Mutations in a minibinder against ribosomal silencing factor RsfS

The target was RsfS from Chloroflexota, a member of a protein family that keeps the ribosomal subunits from joining.

Target sequence: MQKTDIPNTVKEAQTGRSLQTLSQTPSRTLTLARLAVDAAADKKAENILLLDLHDLSMVADYFVICSGSNDRQLRAIADGIDDSLRKEHKARPHHIEGSDVGGWVLMDYGDLIIHIFAPSHRAHYNLEALWAKAPVLLRMQ

Starting binder, 80 residues: SEEDRAFLEYAQSLIPLFKRALLPDVFKDYVELVDAYSDLVKNEAPPDDIRRWGYLLGRFVGRLLKHAKEVLEERKRNGQ

Backbone model:
């Protein structure tokens, strides 16, 4: 199985790492999305996806979708993202819907939306299937 | 709740406009999100889940209305 499965779900650039393919100067929003992925990973979020929605949806330019194993971790992930984006780029969310209770936290940064799920909620709603055609810029297990 | 049903009806009322103004794939995504929201409301899903889907749908509506307005204005400038 070359490159995990679906070549077009991962950037094929000759990059030595995920998103830092030369040729493209990252937008501010993409920079924020990458930081959110790193912050989520630092809090041990699982199954992290960064989806590029530019050509497919008007909801946002990027989704970050990830999982946390319990309510406390969902909060830790959300707080980690909030802190990192605030410190690095003075970015504050327009809105955060939900909290660590209820299995789904949504953080709205405008052109970037972050979804933090309990695994059962993620499987049930299958949000990424709505944009199954979107390029996956980054995938971490 | 009555608020959830009212929002669902509003989102459904935009379907004719969005069918005219949006690319087919974008319109299909809109209909699918509205249908998912409709299922949650009709099946009385947990209120927090309805709220999160409603927020996402509301974001979609807002951006699509802005885009639809731009498309219609462009058509007027081009003599449509």
């Amino acid at each position: 199985m070359q490159k995990t499965d679906i070549p077009n779900t991962v950037k094929e650039a000759q990059t030595g790492r995920s998103l830092q393919t030369l040729s493209q100067t990252p937008s501010r929003t993409l920079t924020l999305a990458r930081l959110a992925v790193d912050a989520a990973a630092d809090k041990k979020a699982e199954n992290i996806l960064l989806l590029d929605l530019h050509d497919l949806s008007m909801v946002a330019d990027y989704f970050v979708i990830c999982s946390g194993s319990n309510d406390r971790q969902l909060r830790a992930i959300a707080d980690g993202i909030d802190d990192s984006l605030r410190k690095e780029h003075k970015a504050r969310p327009h809105h955060i819907e939900g909290s660590d209770v209820g299995g789904w936290v949504l953080m709205d940064y405008g052109d970037l939306i972050i979804h933090i799920f309990a695994p059962s909620h993620r499987a049930h709603y299958n949000l990424e299937a709505l944009w199954a055609k979107a390029p996956v810029l980054l995938r971490m297990q | 709740s009555e608020e959830d049903r009212a929002f669902l009806e509003y989102a459904q009322s935009l379907i004719p406009l969005f069918k005219r103004a949006l690319l087919p794939d974008v319109f299909k995504d809109y209909v699918e999100l509205v249908d998912a929201y409709s299922d949650l409301v009709k099946n009385e899903a947990p209120p927090d889940d309805i709220r999160r889907w409603g927020y996402l749908l509301g974001r979609f509506v807002g951006r699509l209305l802005k885009h639809a307005k731009e498309v219609l204005e462009e058509r007027k400038r081009n003599g449509q």

The site on the target spanned a strand surface bearing E97, W104, L106 and D108, a helical stretch around Y125 and L127, and a loop containing M58 and V59. The starting binder met it mainly through helix 3. All structures and binding effects described here were inferred by computation, and none was observed experimentally.

1. The first variant changed R to F at position 52, in binder helix 3. The arginine had lain against target E97 and W104 and hydrogen-bonded to the backbone of V101 and W104. Predicted affinity following the mutation turned out much higher, and this variant became the current lead. The binder shifted, and its new ring settled among target W104, F117, Y125 and L127. That largely aromatic pocket probably suited a nonpolar ring better than a charged side chain.

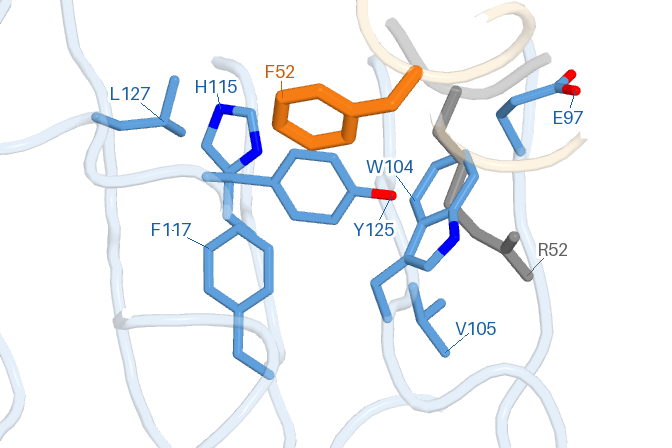
R to F at position 52 near target W104, F117 and Y125, with the old side chain gray, the new one orange and target residues blue. Here and below, any dashes link polar atoms that lie close in one sampled model; the text goes by what most predictions agree on, which may be fewer bonds.

2. Three helix 3 mutations came together: D to A at position 49, Y to L at 55 and F to N at 60. Binder D49 had hydrogen-bonded to target H124 and Y125, Y55 had covered the strands and bonded to target D108, and F60 had touched target M58 and V59. The computed call was that binding was sharply down. No reliable binding arrangement emerged. Removing several interactions at once may have been responsible, but their effects could not be separated.

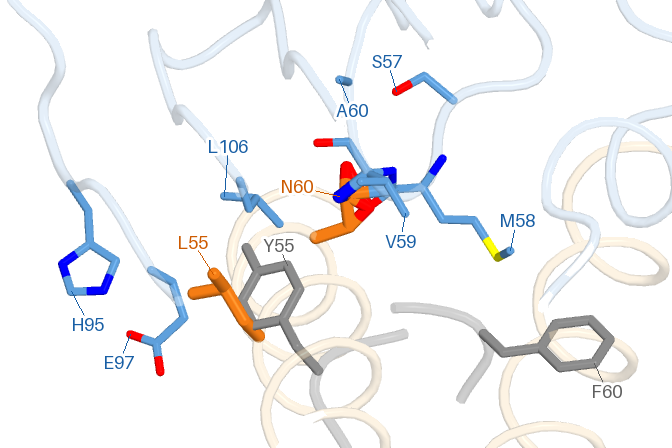
Y to L at position 55 and F to N at 60, with target M58, V59, H95 and L106.

3. This variant changed F to Y at position 52, where the ring had contacted target W104, F117, Y125 and L127. In the model, the mutant looked like a step backward. Tyrosine reached target L106 and hydrogen-bonded to H115 but lost L127. The new bond may not have repaid the cost of burying a hydroxyl in a mostly nonpolar pocket.

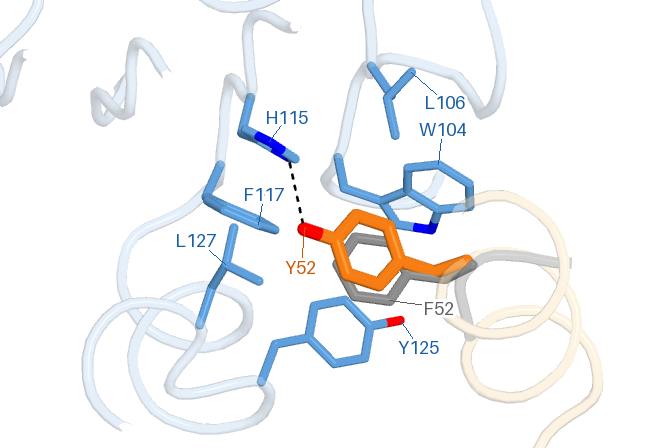
F to Y at position 52, with target W104, L106, H115 and L127.

4. Next came D to L at position 48, a helix 3 residue that had only grazed target G102, W104 and Y125. With leucine in place, predicted binding fell steeply. Leucine rested against target G102, binder D49 shifted its packing from target H124 to Y125, and binder R51 lost target W104. These modest changes did not explain so large a drop.

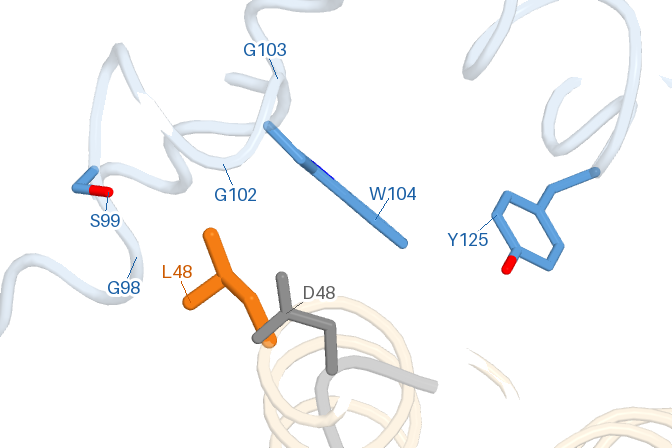
D to L at position 48, with target G102, W104 and Y125.

5. The mutation F to W at position 60 enlarged a ring that had leaned on target M58 and V59. It left predicted affinity about as it was, and the current lead was kept. Tryptophan touched the same residues, while binder R51 and R59 added contacts with target E97 and G110, respectively. A larger ring apparently offered no advantage beside this loop.

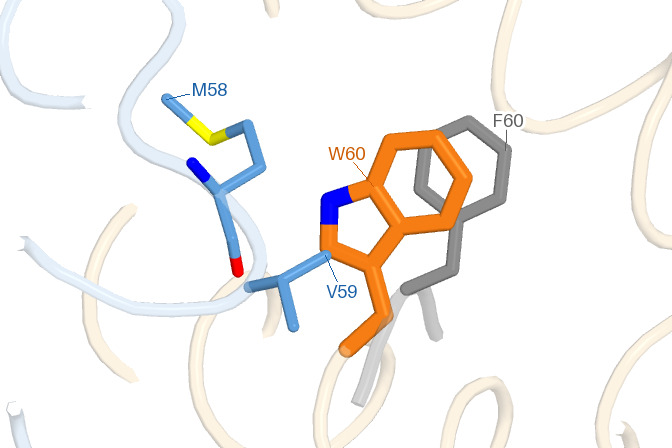
F to W at position 60, with target M58 and V59.

6. This variant combined A to K at position 6, D to E at 49 and R to K at 59. Binder A6, in helix 1, had no persistent target contact, and D49 had bonded to target H124 and Y125. Binder R59 had paired with target D108 and bonded to the backbone of V59 and G110. Computed affinity turned out lower. K6 stayed clear of the target, E49 lost the bond to target Y125, and K59 kept the salt bridge but lost the bond to target V59. Binder R63 also lost its salt bridge to target D61. The thinner polar network plausibly mattered, though no single mutation could be blamed.

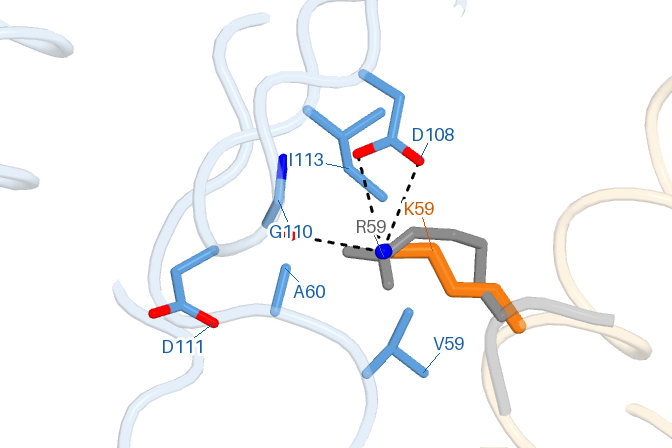
R to K at position 59, with target V59, D108 and G110.

7. The mutation F to D at position 52 replaced the ring seated among target W104, F117, Y125 and L127. The call from the prediction was that binding was down. The binder moved, and the aspartate touched target W104 and bonded to the G98 backbone, close to the negative charge of E97. Lost pocket packing and charge repulsion were the likely costs.

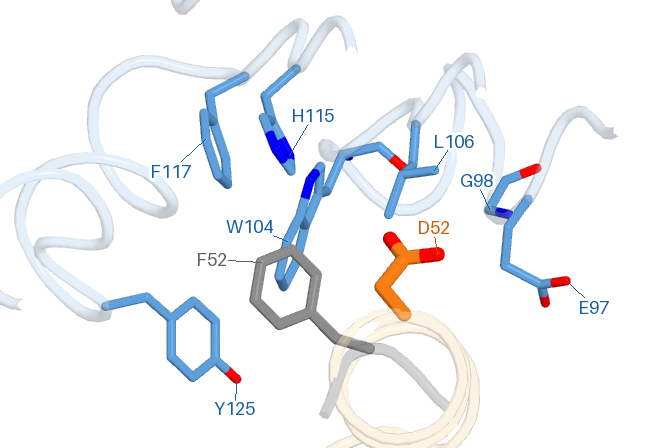
F to D at position 52, with target E97, G98 and W104.

8. This variant changed D to Q at position 48, where aspartate had brushed target G102, W104 and Y125. As modelled, the mutant looked like a setback. Glutamine made similarly faint contacts, while binder R51 lost target W104 and binder Y55 lost target E97. Together with the leucine result, this suggested a preference for a short, acidic residue, although the direct contacts did not show why.

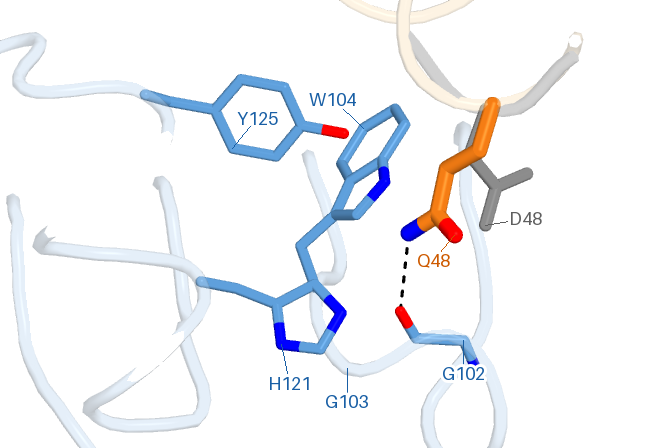
D to Q at position 48, with target G102, W104, H121 and Y125.

9. The mutation F to A at position 60 removed the ring lying against target M58 and V59. With alanine in place, predicted binding rose, and the variant became the current lead. Alanine touched only target V59, but helix 2 gained contacts: binder V26 met target D55, and binder D29 met target L56 and hydrogen-bonded to S57. Less bulk probably let that helix approach the loop.

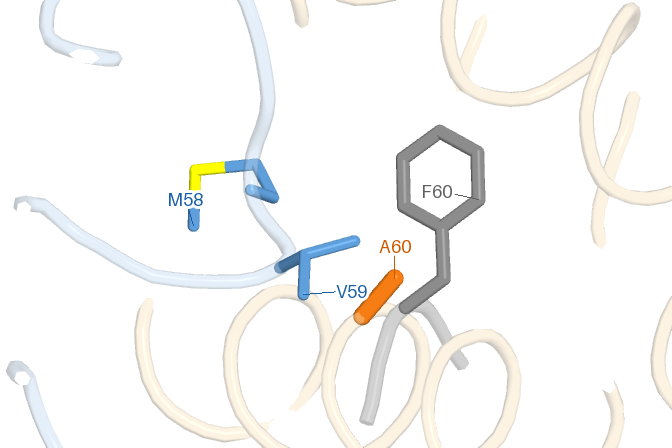
F to A at position 60, with target M58 and V59.

10. This variant changed D to I at positions 25 and 29, both in helix 2, and R to Y at 63, in helix 3. Binder D25 had skimmed target D55 and L56, and D29 had bonded to target S57 and W131. Binder R63 had formed salt bridges with target D61 and D111 and bonded to the M58 backbone. The combination weakened predicted affinity. Both isoleucines found nonpolar contacts, with I29 reaching target L56, M58, L130 and W131, while Y63 lay against target S57 and M58. The added packing apparently did not make up for the lost polar interactions.

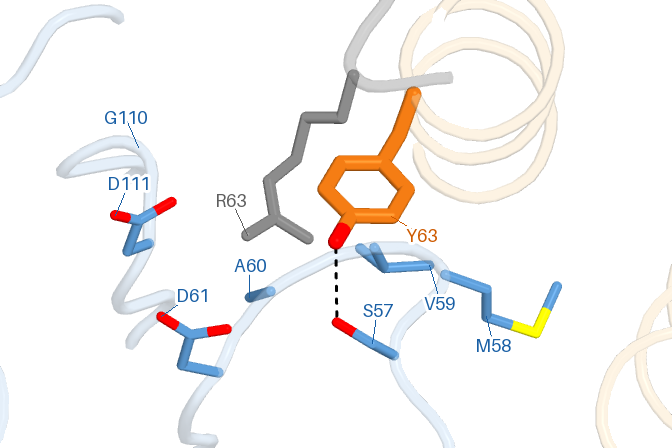
R to Y at position 63, with target S57, M58, D61 and D111.

11. The mutation D to L at position 48 was now made in the current lead, where the aspartate both touched and hydrogen-bonded to target W104. Modelled affinity turned out lower. Leucine kept the contact, but its side chain could not accept a hydrogen bond, a likely part of the penalty in this setting.

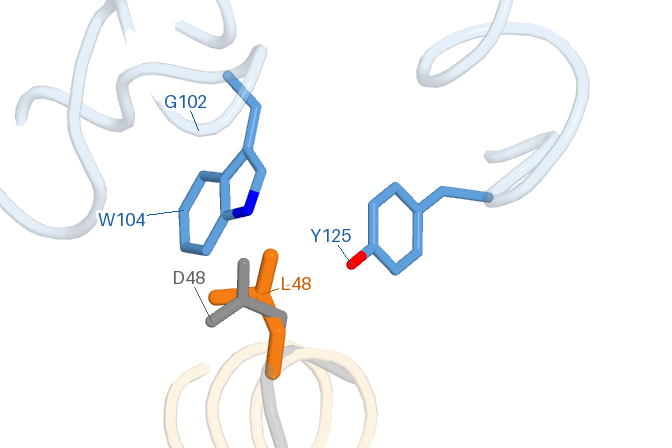
D to L at position 48, with target G102, W104 and Y125.

12. Next was K to R at position 76, a helix 3 residue with no lasting target contact. The computed call was that binding was essentially flat, and the mutation was not kept. Arginine also stayed off the target, so the exchange of positive side chains presumably mattered little.

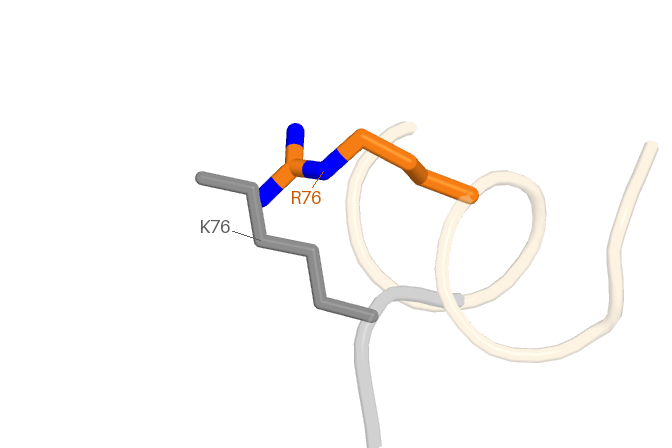
K to R at position 76, with the old binder overlaid on the new pose and no target residue near enough to draw.

13. This variant changed only D to E at position 49, where aspartate had hydrogen-bonded to target H124 and Y125. In the prediction, the mutant looked like a step backward. Glutamate touched both residues but bonded only to H124, as in variant 6. Since the charge was the same, the extra length probably spoiled the geometry.

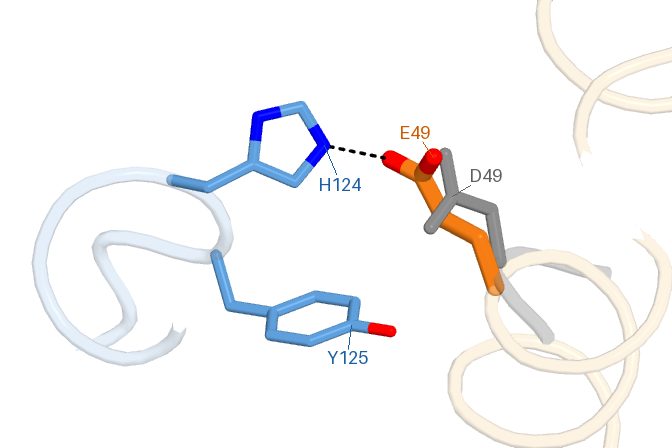
D to E at position 49, with target H124 and Y125.

14. Three mutations faced the target loop: V to L at position 26, D to N at 29 and L to S at 64. Binder V26 had touched target D55 and L56, D29 had bonded to target S57 and W131, and L64, in helix 3, had rested on target M58. With these in place, predicted binding rose, and the variant became the current lead. L26 extended across target D55 through M58, while N29 kept the bond to target S57 and lay against W131. S64 scarcely reached target M58, which binder L22 now contacted. Broader coverage of the loop may have helped, but the credit belonged to the set.

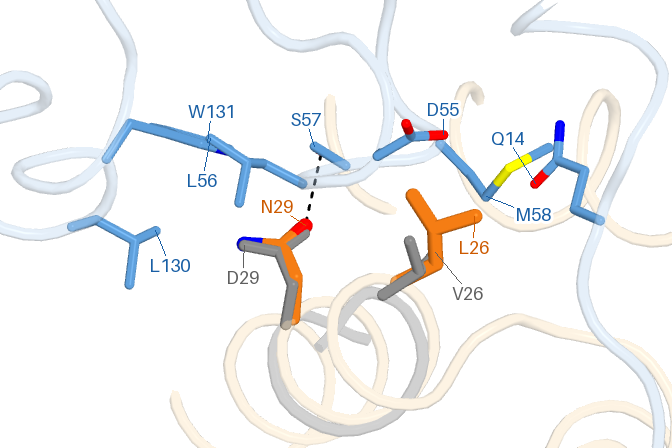
D to N at position 29 and V to L at 26, with target D55 through M58 and W131, and the old binder overlaid on the new pose.

15. This variant combined P to W at position 16 in helix 1, D to Q at 39 in helix 2 and F to W at 52. Only F52 had steadily engaged the target, at W104, H115, F117, Y125 and L127. The combination weakened computed affinity. W16 and Q39 stayed off the target and W52 kept the same neighbors, but binder D48 lost its hold on target W104. The larger ring may have crowded the pocket, though effects from the other mutations remained possible.

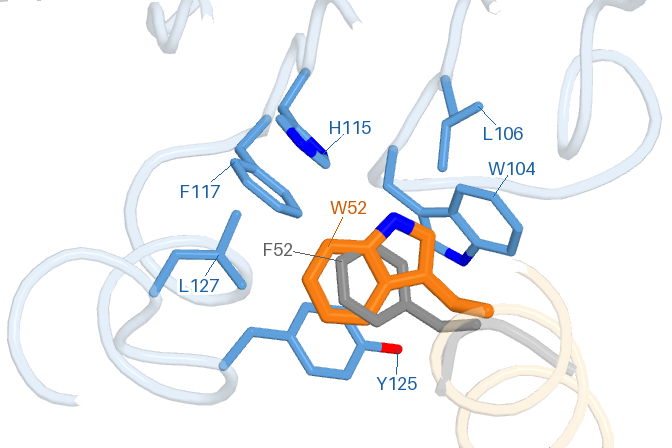
F to W at position 52, with target W104, H115, F117 and Y125.

16. The mutation K to T at position 42 altered a helix 2 residue without a regular target partner. Predicted affinity turned out about unchanged, and the current lead stood. Threonine found no partner either, consistent with a position outside the interface.

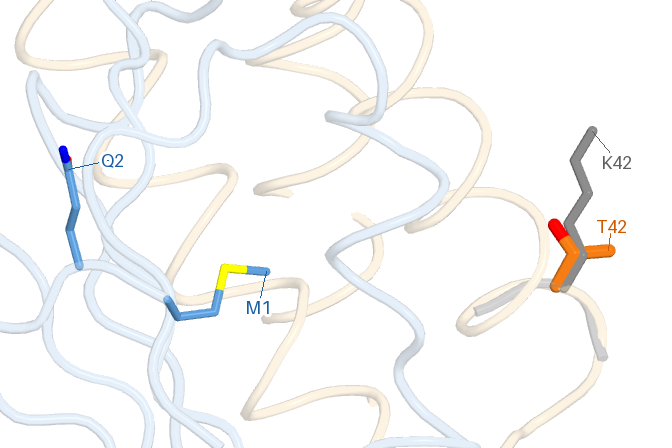
K to T at position 42, with target M1 and Q2.

17. This variant changed R to K at position 20, L to E at 26 and R to K at 59. Binder R20, in helix 1, had no stable target contact, L26 had covered target D55 through M58, and R59 had engaged target D108 and the V59 and G110 backbone. The modelled call was that binding was roughly flat, so the mutations were not kept. K20 stayed off the target, and K59 again lost the bond to target V59. E26 kept the loop contacts and paired with target R17, but sat near the like charge of target D55. Gains and losses may have cancelled.

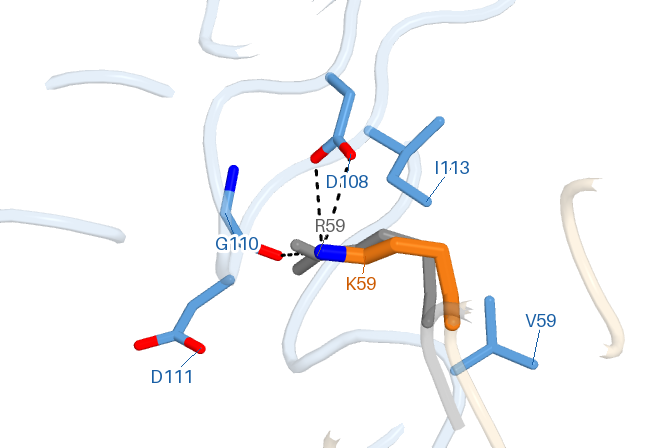
R to K at position 59, with target V59, D108, G110 and I113.

The best design was variant 14, predicted to bind far better than the start and modelled with a confident interface. It carried V to L at position 26, D to N at 29, R to F at 52, F to A at 60 and L to S at 64.

Final sequence: SEEDRAFLEYAQSLIPLFKRALLPDLFKNYVELVDAYSDLVKNEAPPDDIRFWGYLLGRAVGRSLKHAKEVLEERKRNGQ

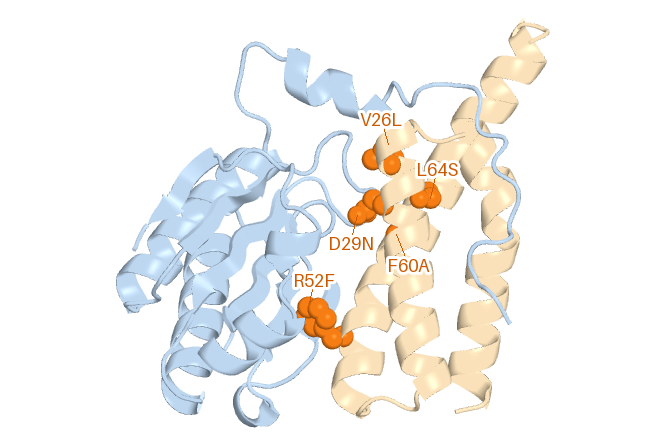
The final complex, with the target pale blue, the binder pale orange and side chains that differ from the start as orange spheres.

For this target, the predictions most clearly favored phenylalanine at binder position 52, in the pocket formed by target W104, F117, Y125 and L127. Nearby, binder W53 covered the target's helical stretch and binder Y55 its strands, although neither was tested alone. Polar residues surrounded this core. Aspartate was preferred at binder positions 48 and 49, bonding to target W104 and to H124 and Y125, respectively. Binder R59 and R63 matched target D108, D61 and D111, though they were varied only in combinations, one of which tolerated lysine at 59. At the target loop, the predictions favored a small alanine at binder position 60, with L26, N29 and S64 as a group.

They disfavored a charge or a hydroxyl at binder position 52, leucine or glutamine at 48, a longer acid at 49, and the wholesale exchange of polar contacts for nonpolar ones. Single mutations outside the interface made little predicted difference.